User: How does this 65-residue minibinder sit on its target, an HTH gntR-type domain-containing protein?

Starting design: SYREIYREHGLADARLGELFQIFANPDPTKADLKRRAEIFNSLSPEQQEIFARWTYLRQEALDAQ

Target: MKIEFSPNTPIYIQVMEYIKKEIVTGHLLPGDKIPSVRELASELQVNPNTIQRTFQELERDGVVVTRRGMGRYVTNEGEKIMELRKEMAKELLHSFIDGMDNLGFSEEEILTILRSSLEKKREES

This is the structural model for those sequences.
Amino acid sequence: MKIEFSPNTPIYIQVMEYIKKEIVTGHLLPGDKIPSVRELASELQVNPNTIQRTFQELERDGVVVTRRGMGRYVTNEGEKIMELRKEMAKELLHSFIDGMDNLGFSEEEILTILRSSLEKKREES
Amino acid sequence: SYREIYREHGLADARLGELFQIFANPDPTKADLKRRAEIFNSLSPEQQEIFARWTYLRQEALDAQ
Repeated sequence: MKIEFSPNTPIYIQVMEYIKKEIVTGHLLPGDKIPSVRELASELQVNPNTIQRTFQELERDGVVVTRRGMGRYVTNEGEKIMELRKEMAKELLHSFIDGMDNLGFSEEEILTILRSSLEKKREES
Repeated sequence: SYREIYREHGLADARLGELFQIFANPDPTKADLKRRAEIFNSLSPEQQEIFARWTYLRQEALDAQ
């Protein structure tokens, strides 16, 4: 799968966010093997050093672990994955609220729009 | 042991049992990967932790062989 990279953010951060999203959506499960540096660099068409930096940061965050001689894996610590999911949701919420504030929507307008959007999505599923 | 987790939880809950089996498959299809993501996301937080513990214990057992 290819990521369409933004020029405004370091590539390794964007790859980190991609992997984190795969984990919280369940496409990568606790204990899953992460693609190798070579495999992911080829798939995303990025420098292998960028992927190495990405893995180092994910390991520092405790989301990915290295198993000697075996490669890198999604953490088996379920609490770490739960914390990641909560943090990503919090970031989305803050970004949404900030964006709506910048467009001049009031709190009541934001709540009305959000309710309507959620109801429409439920009807379309 | 991870086998005890399977007997206690995987036989009692069909979705969790199916998840254990798909995860243990060394060559999953694209459909298998989609199915296991769907199952995992349908589980309660407690069941998700049970699965994570199972993967940990299973990996330890495989490493000891």

Model: Every structure and binding outcome here is computed, not measured. The binder mainly covers a target loop, with F23, F40, F51 and A52 gathered around the target's L29 and P30. Binder R36 and D63 form salt bridges with target D32 and R67, respectively.

User: The first trial is T55L/Q59D, in binder helix 4. T55 touches target P30 and hydrogen-bonds to target N76, while Q59 meets target R67. Is predicted binding unchanged?

Model: No, it goes down, so the start remains the incumbent, the best design so far. No reliable pose emerges. Leucine cannot make threonine's hydrogen bond, though either mutation could be responsible.

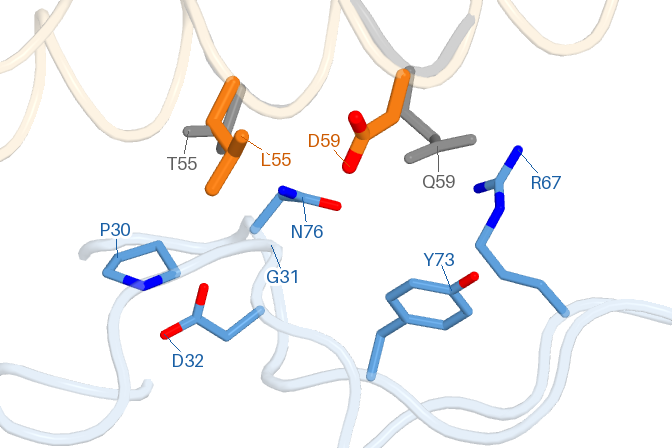
T55L/Q59D overlaid on the incumbent's pose near target P30, R67 and N76, with old side chains gray, new ones orange and target residues blue. Throughout, dashed lines are the polar contacts of just the one model drawn; the text goes by what most predictions agree on, which may be fewer bonds.

User: Binder A37 lies against target G26 and H27, and D63 pairs with target R67. With A37E/D63Q, would the complex be more or less stable?

Model: Less stable, the prediction says, with no clear placement. Glutamate may fit poorly against the loop, and neutral glutamine gives up the salt bridge.

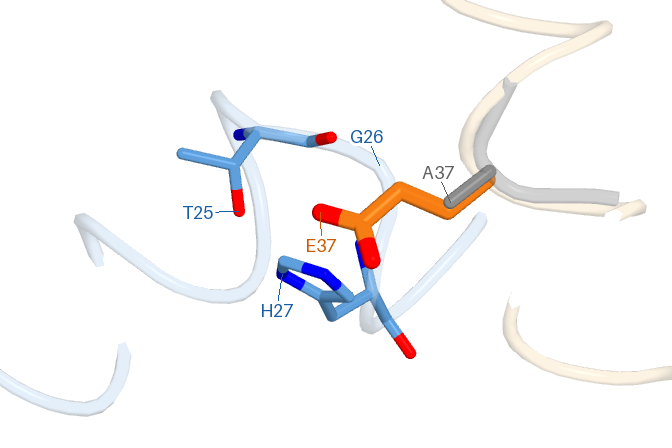
A37E overlaid on the incumbent's pose near target G26 and H27.

User: Binder T55 and Y56 both contact target N76. Say whether T55M/Y56L raises predicted binding.

Model: It doesn't; it lowers it, and the docking is uncertain. Removing both hydroxyls may leave this surface a poorer partner for asparagine.

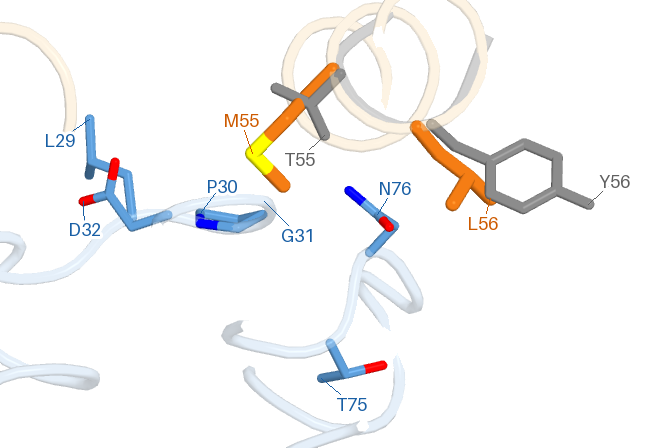
T55M/Y56L overlaid on the incumbent's pose near target P30 and N76.

User: Binder F40 covers target L29 and P30, and D63 bridges to target R67. How would F40I/D63W change the interaction?

Model: It is predicted to weaken it. The new contacts are unresolved, but losing either the aromatic face or the charge pair could hurt.

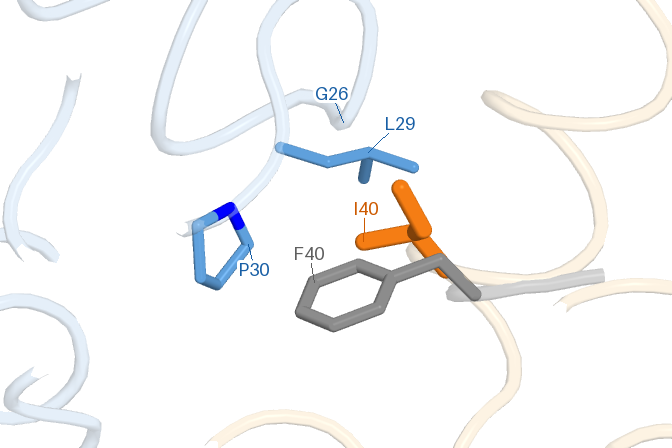
F40I overlaid on the incumbent's pose near target L29 and P30.

User: L19, in binder helix 2, grazes target L29, while A37 meets target G26 and H27. Imagine the incumbent with only L19V/A37V. How would its affinity compare?

Model: Predicted affinity is lower, with no dependable pose. Valine suits helices less well than leucine or alanine, which may contribute.

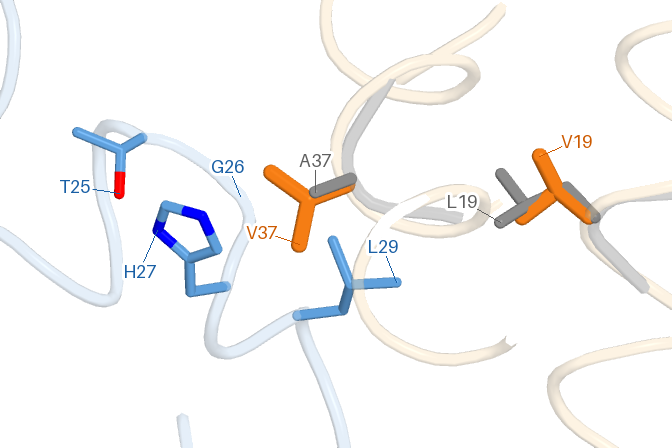
L19V/A37V overlaid on the incumbent's pose near target G26, H27 and L29.

User: In binder helix 3, F40 rests on target L29 and P30, and N41 hydrogen-bonds to the backbone of target T25. Does F40Y/N41R leave binding unchanged?

Model: No, predicted binding goes up, and this becomes the incumbent. Y40 keeps the ring's contacts and adds target G26. R41 keeps the backbone bond and also leans on target T25. Fuller coverage of the loop probably helps, though neither mutation is tested alone.

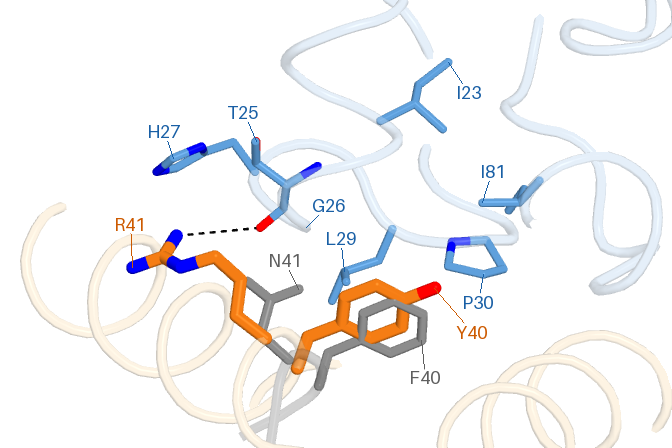
F40Y/N41R beside target T25, G26, L29 and P30.

User: T55Y replaces the binder threonine that touches target P30 and bonds to target N76. Would the complex be more or less stable?

Model: Much less stable in the prediction, and no convincing pose forms. Tyrosine has a hydroxyl too, but its ring probably carries it too far out and crowds the site.

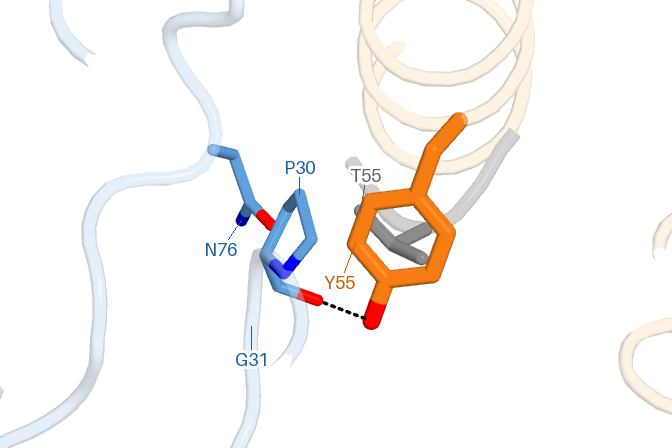
T55Y beside target P30, G31 and N76.

User: E49, in binder helix 4, sits near the similarly negative target E79. Say whether E49L raises binding.

Model: It does, by a large predicted margin, and joins the incumbent. L49 nestles against G78, E79 and M82 on a target helix, and binder Q48 now reaches that methionine too. The likely benefit is trading charge repulsion for nonpolar packing.

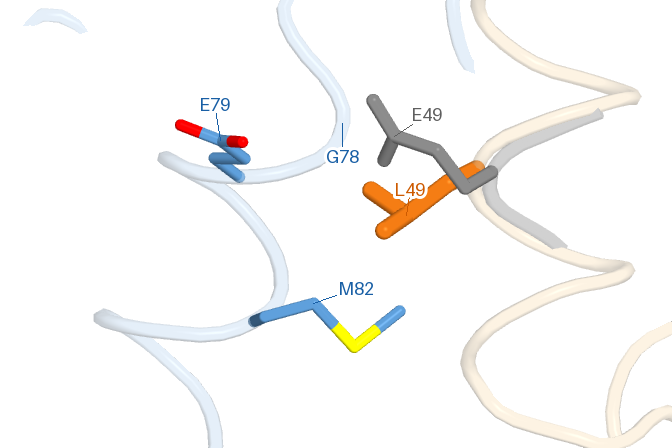
E49L beside target G78, E79 and M82.

User: Binder T55 still contacts target P30 and N76. How would T55I change the interaction?

Model: It is expected to weaken it greatly, leaving the placement uncertain. Isoleucine keeps threonine's branching but is larger and lacks the hydroxyl, suggesting that this site needs a small hydrogen-bonding residue.

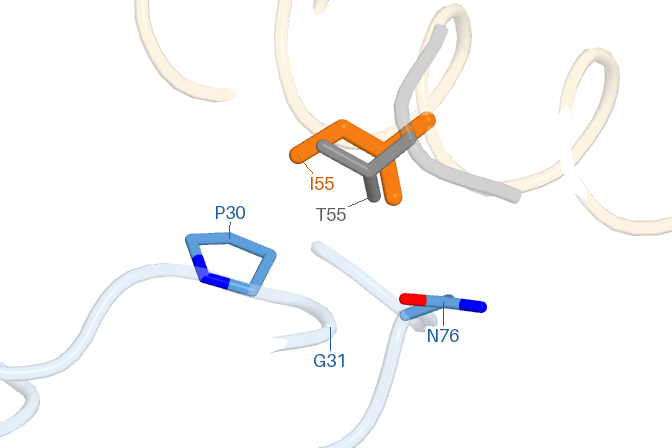
T55I beside target P30, G31 and N76.

User: Binder R41 leans on target T25, and F51 on target L29 and P30. Imagine a version differing only by R41V/F51W. How would its affinity compare?

Model: Predicted affinity is far below the incumbent's, without a trustworthy pose. Valine may fall short of the target, or tryptophan may overfill phenylalanine's space.

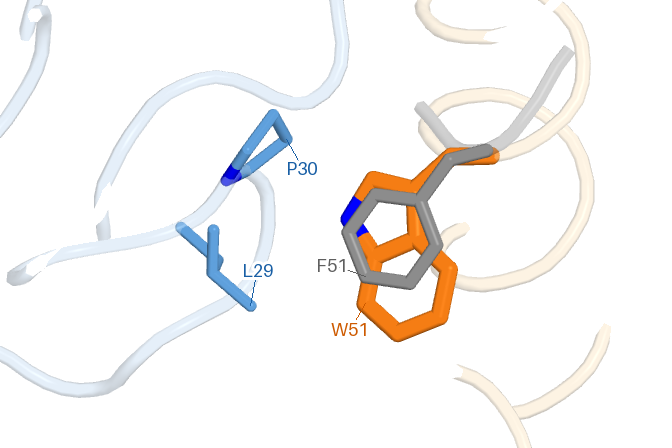
F51W beside target L29 and P30.

User: Binder R36 touches target L29 and pairs with target D32, while Q48 meets target M82. Does R36Y/Q48Y leave binding unchanged?

Model: No, computed binding drops sharply, and the contacts cannot be read reliably. Losing the salt bridge is a plausible cause, as is added bulk at binder position 48.

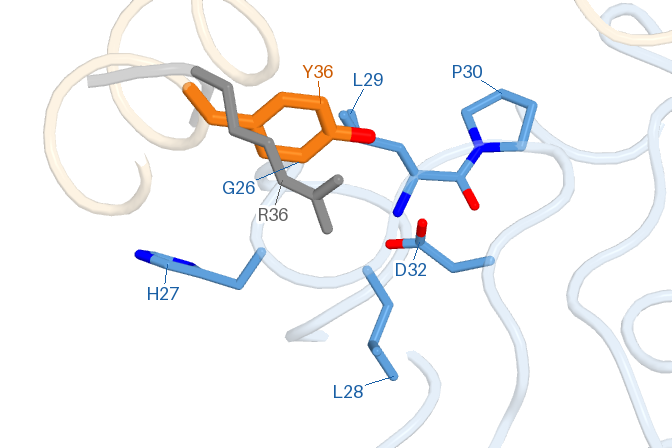
R36Y overlaid on the incumbent's pose near target L29 and D32.

User: Binder A37 now touches target H27, and Y56 rests on target N76. If A37T/Y56A went in, would the complex be more or less stable?

Model: More stable, as modelled, so both mutations carry forward. T37 contacts target G26 and H27 and hydrogen-bonds to the glycine's backbone, while A56 still reaches target N76. Threonine's hydroxyl may supply what valine could not, but both were tried alongside another mutation, so the credit is uncertain.

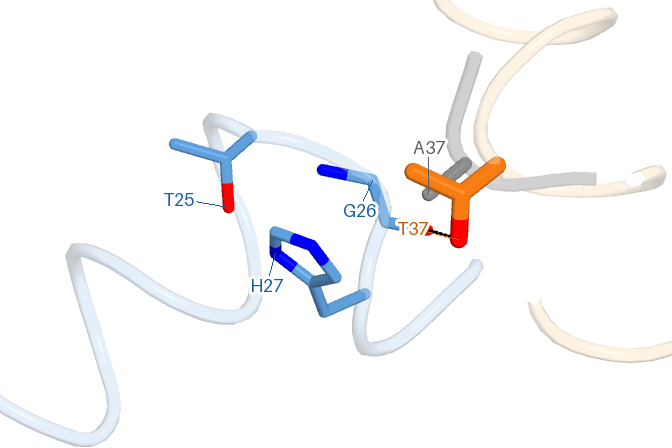
A37T beside target T25, G26 and H27.

User: Binder T37 and R41 bond to the target backbone at G26 and T25, respectively. How would T37I/R41Y change the interaction?

Model: The prediction is a far weaker interaction. I37 touches target H27, Y41 touches target T25, and binder P45 gains contact with target M82. Both backbone hydrogen bonds disappear, however, and packing apparently cannot replace them.

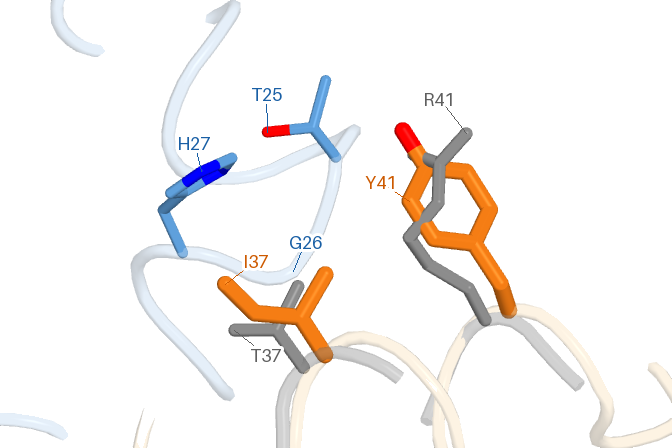
T37I/R41Y beside target T25, G26 and H27.

User: Binder A52 sits on target P30, and A56 on target N76. Say whether A52R/A56R raises binding.

Model: It doesn't; predicted binding falls steeply. The arginines keep those contacts, R52 adds target G78, and binder F23 gains target D32. But binder Y40, Q48 and L49 lose target G26, M82 and G78, respectively. The long side chains may shift the binder out of its close fit.

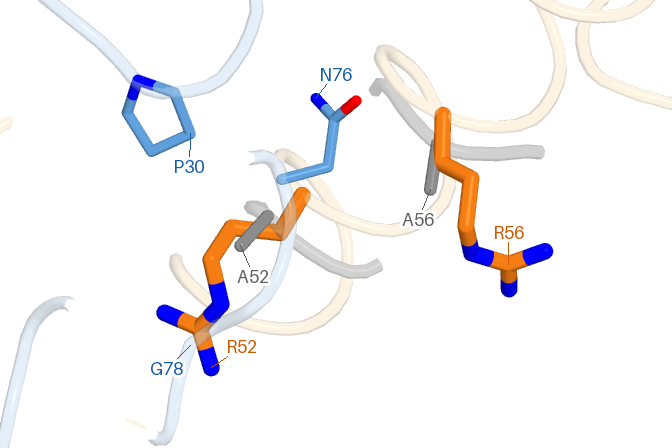
A52R/A56R beside target P30, N76 and G78.

User: Binder Y40 covers target G26, L29 and P30, and A52 shares that proline. Imagine the incumbent with Y40E/A52Q. How would its affinity compare?

Model: Expected affinity is much lower, with no settled pose. Glutamate would put charge against a nonpolar patch, and glutamine may be too large for alanine's place.

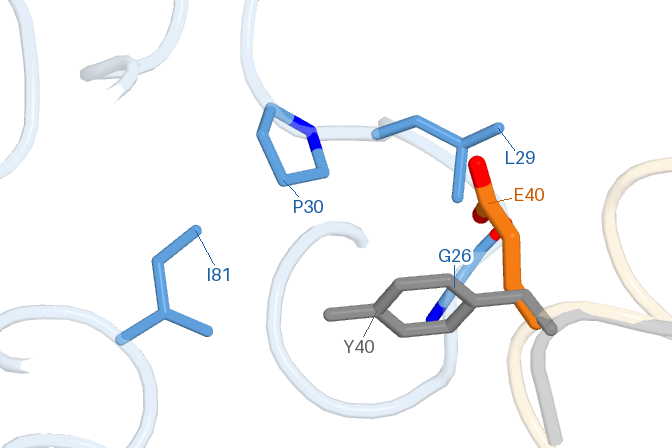
Y40E overlaid on the incumbent's pose near target G26, L29 and P30.

User: R36L/Y40W replaces that same binder tyrosine and the arginine contacting target L29 and D32. Does it leave binding unchanged?

Model: No, predicted binding goes far down, and the arrangement is unclear. Leucine cannot form the salt bridge, and tryptophan, although aromatic, may be too broad.

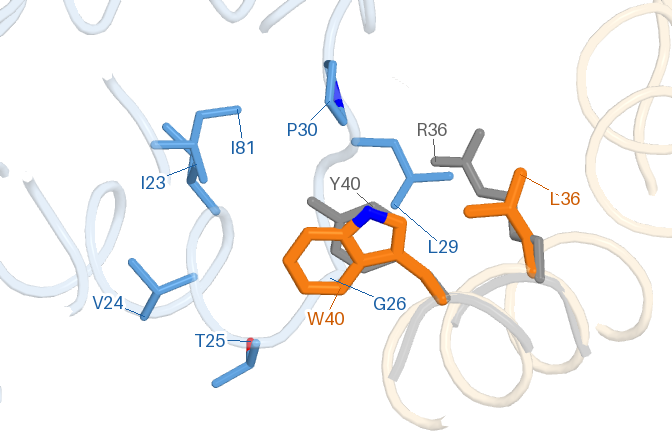
R36L/Y40W overlaid on the incumbent's pose near target G26, L29 and P30.

User: Which design ranks best overall?

Model: The one carrying A37T/F40Y/N41R/E49L/Y56A. It is predicted to bind far better than the start, and its interface is modelled with confidence.

Its sequence: SYREIYREHGLADARLGELFQIFANPDPTKADLKRRTEIYRSLSPEQQLIFARWTALRQEALDAQ

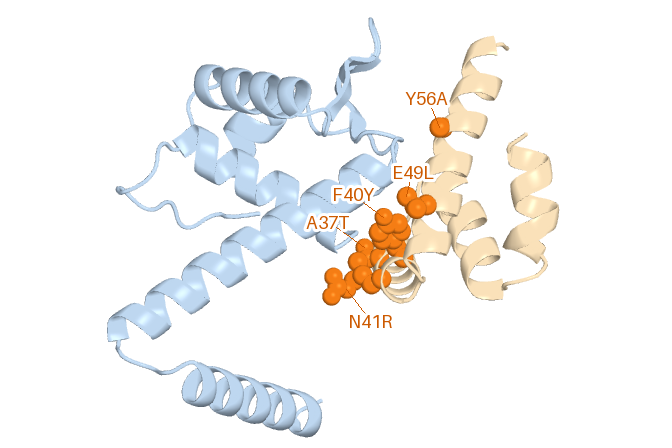
The whole final complex, with the target pale blue, the binder pale orange and side chains that differ from the start as orange spheres.

User: What does this target want from a binder?

Model: The predictions favor aromatic rings around target L29 and P30, supplied by binder F23, Y40 and F51, with a small A52 alongside. Around that core they favor well-placed hydrogen bonds: binder T37 and R41 to the loop backbone, and binder T55 to target N76. Alanine suffices at binder position 56. The clearest gain comes from leucine at binder position 49, replacing an acid near target E79.

They also favor keeping binder R36 and D63 opposite target D32 and R67, and avoiding tryptophan at binder positions 40 and 51, an acid at 40 or long side chains at 52, though all that evidence comes from paired mutations. The firmest warning concerns binder T55: every replacement tried ranks lower, and tyrosine or isoleucine alone causes a large predicted loss.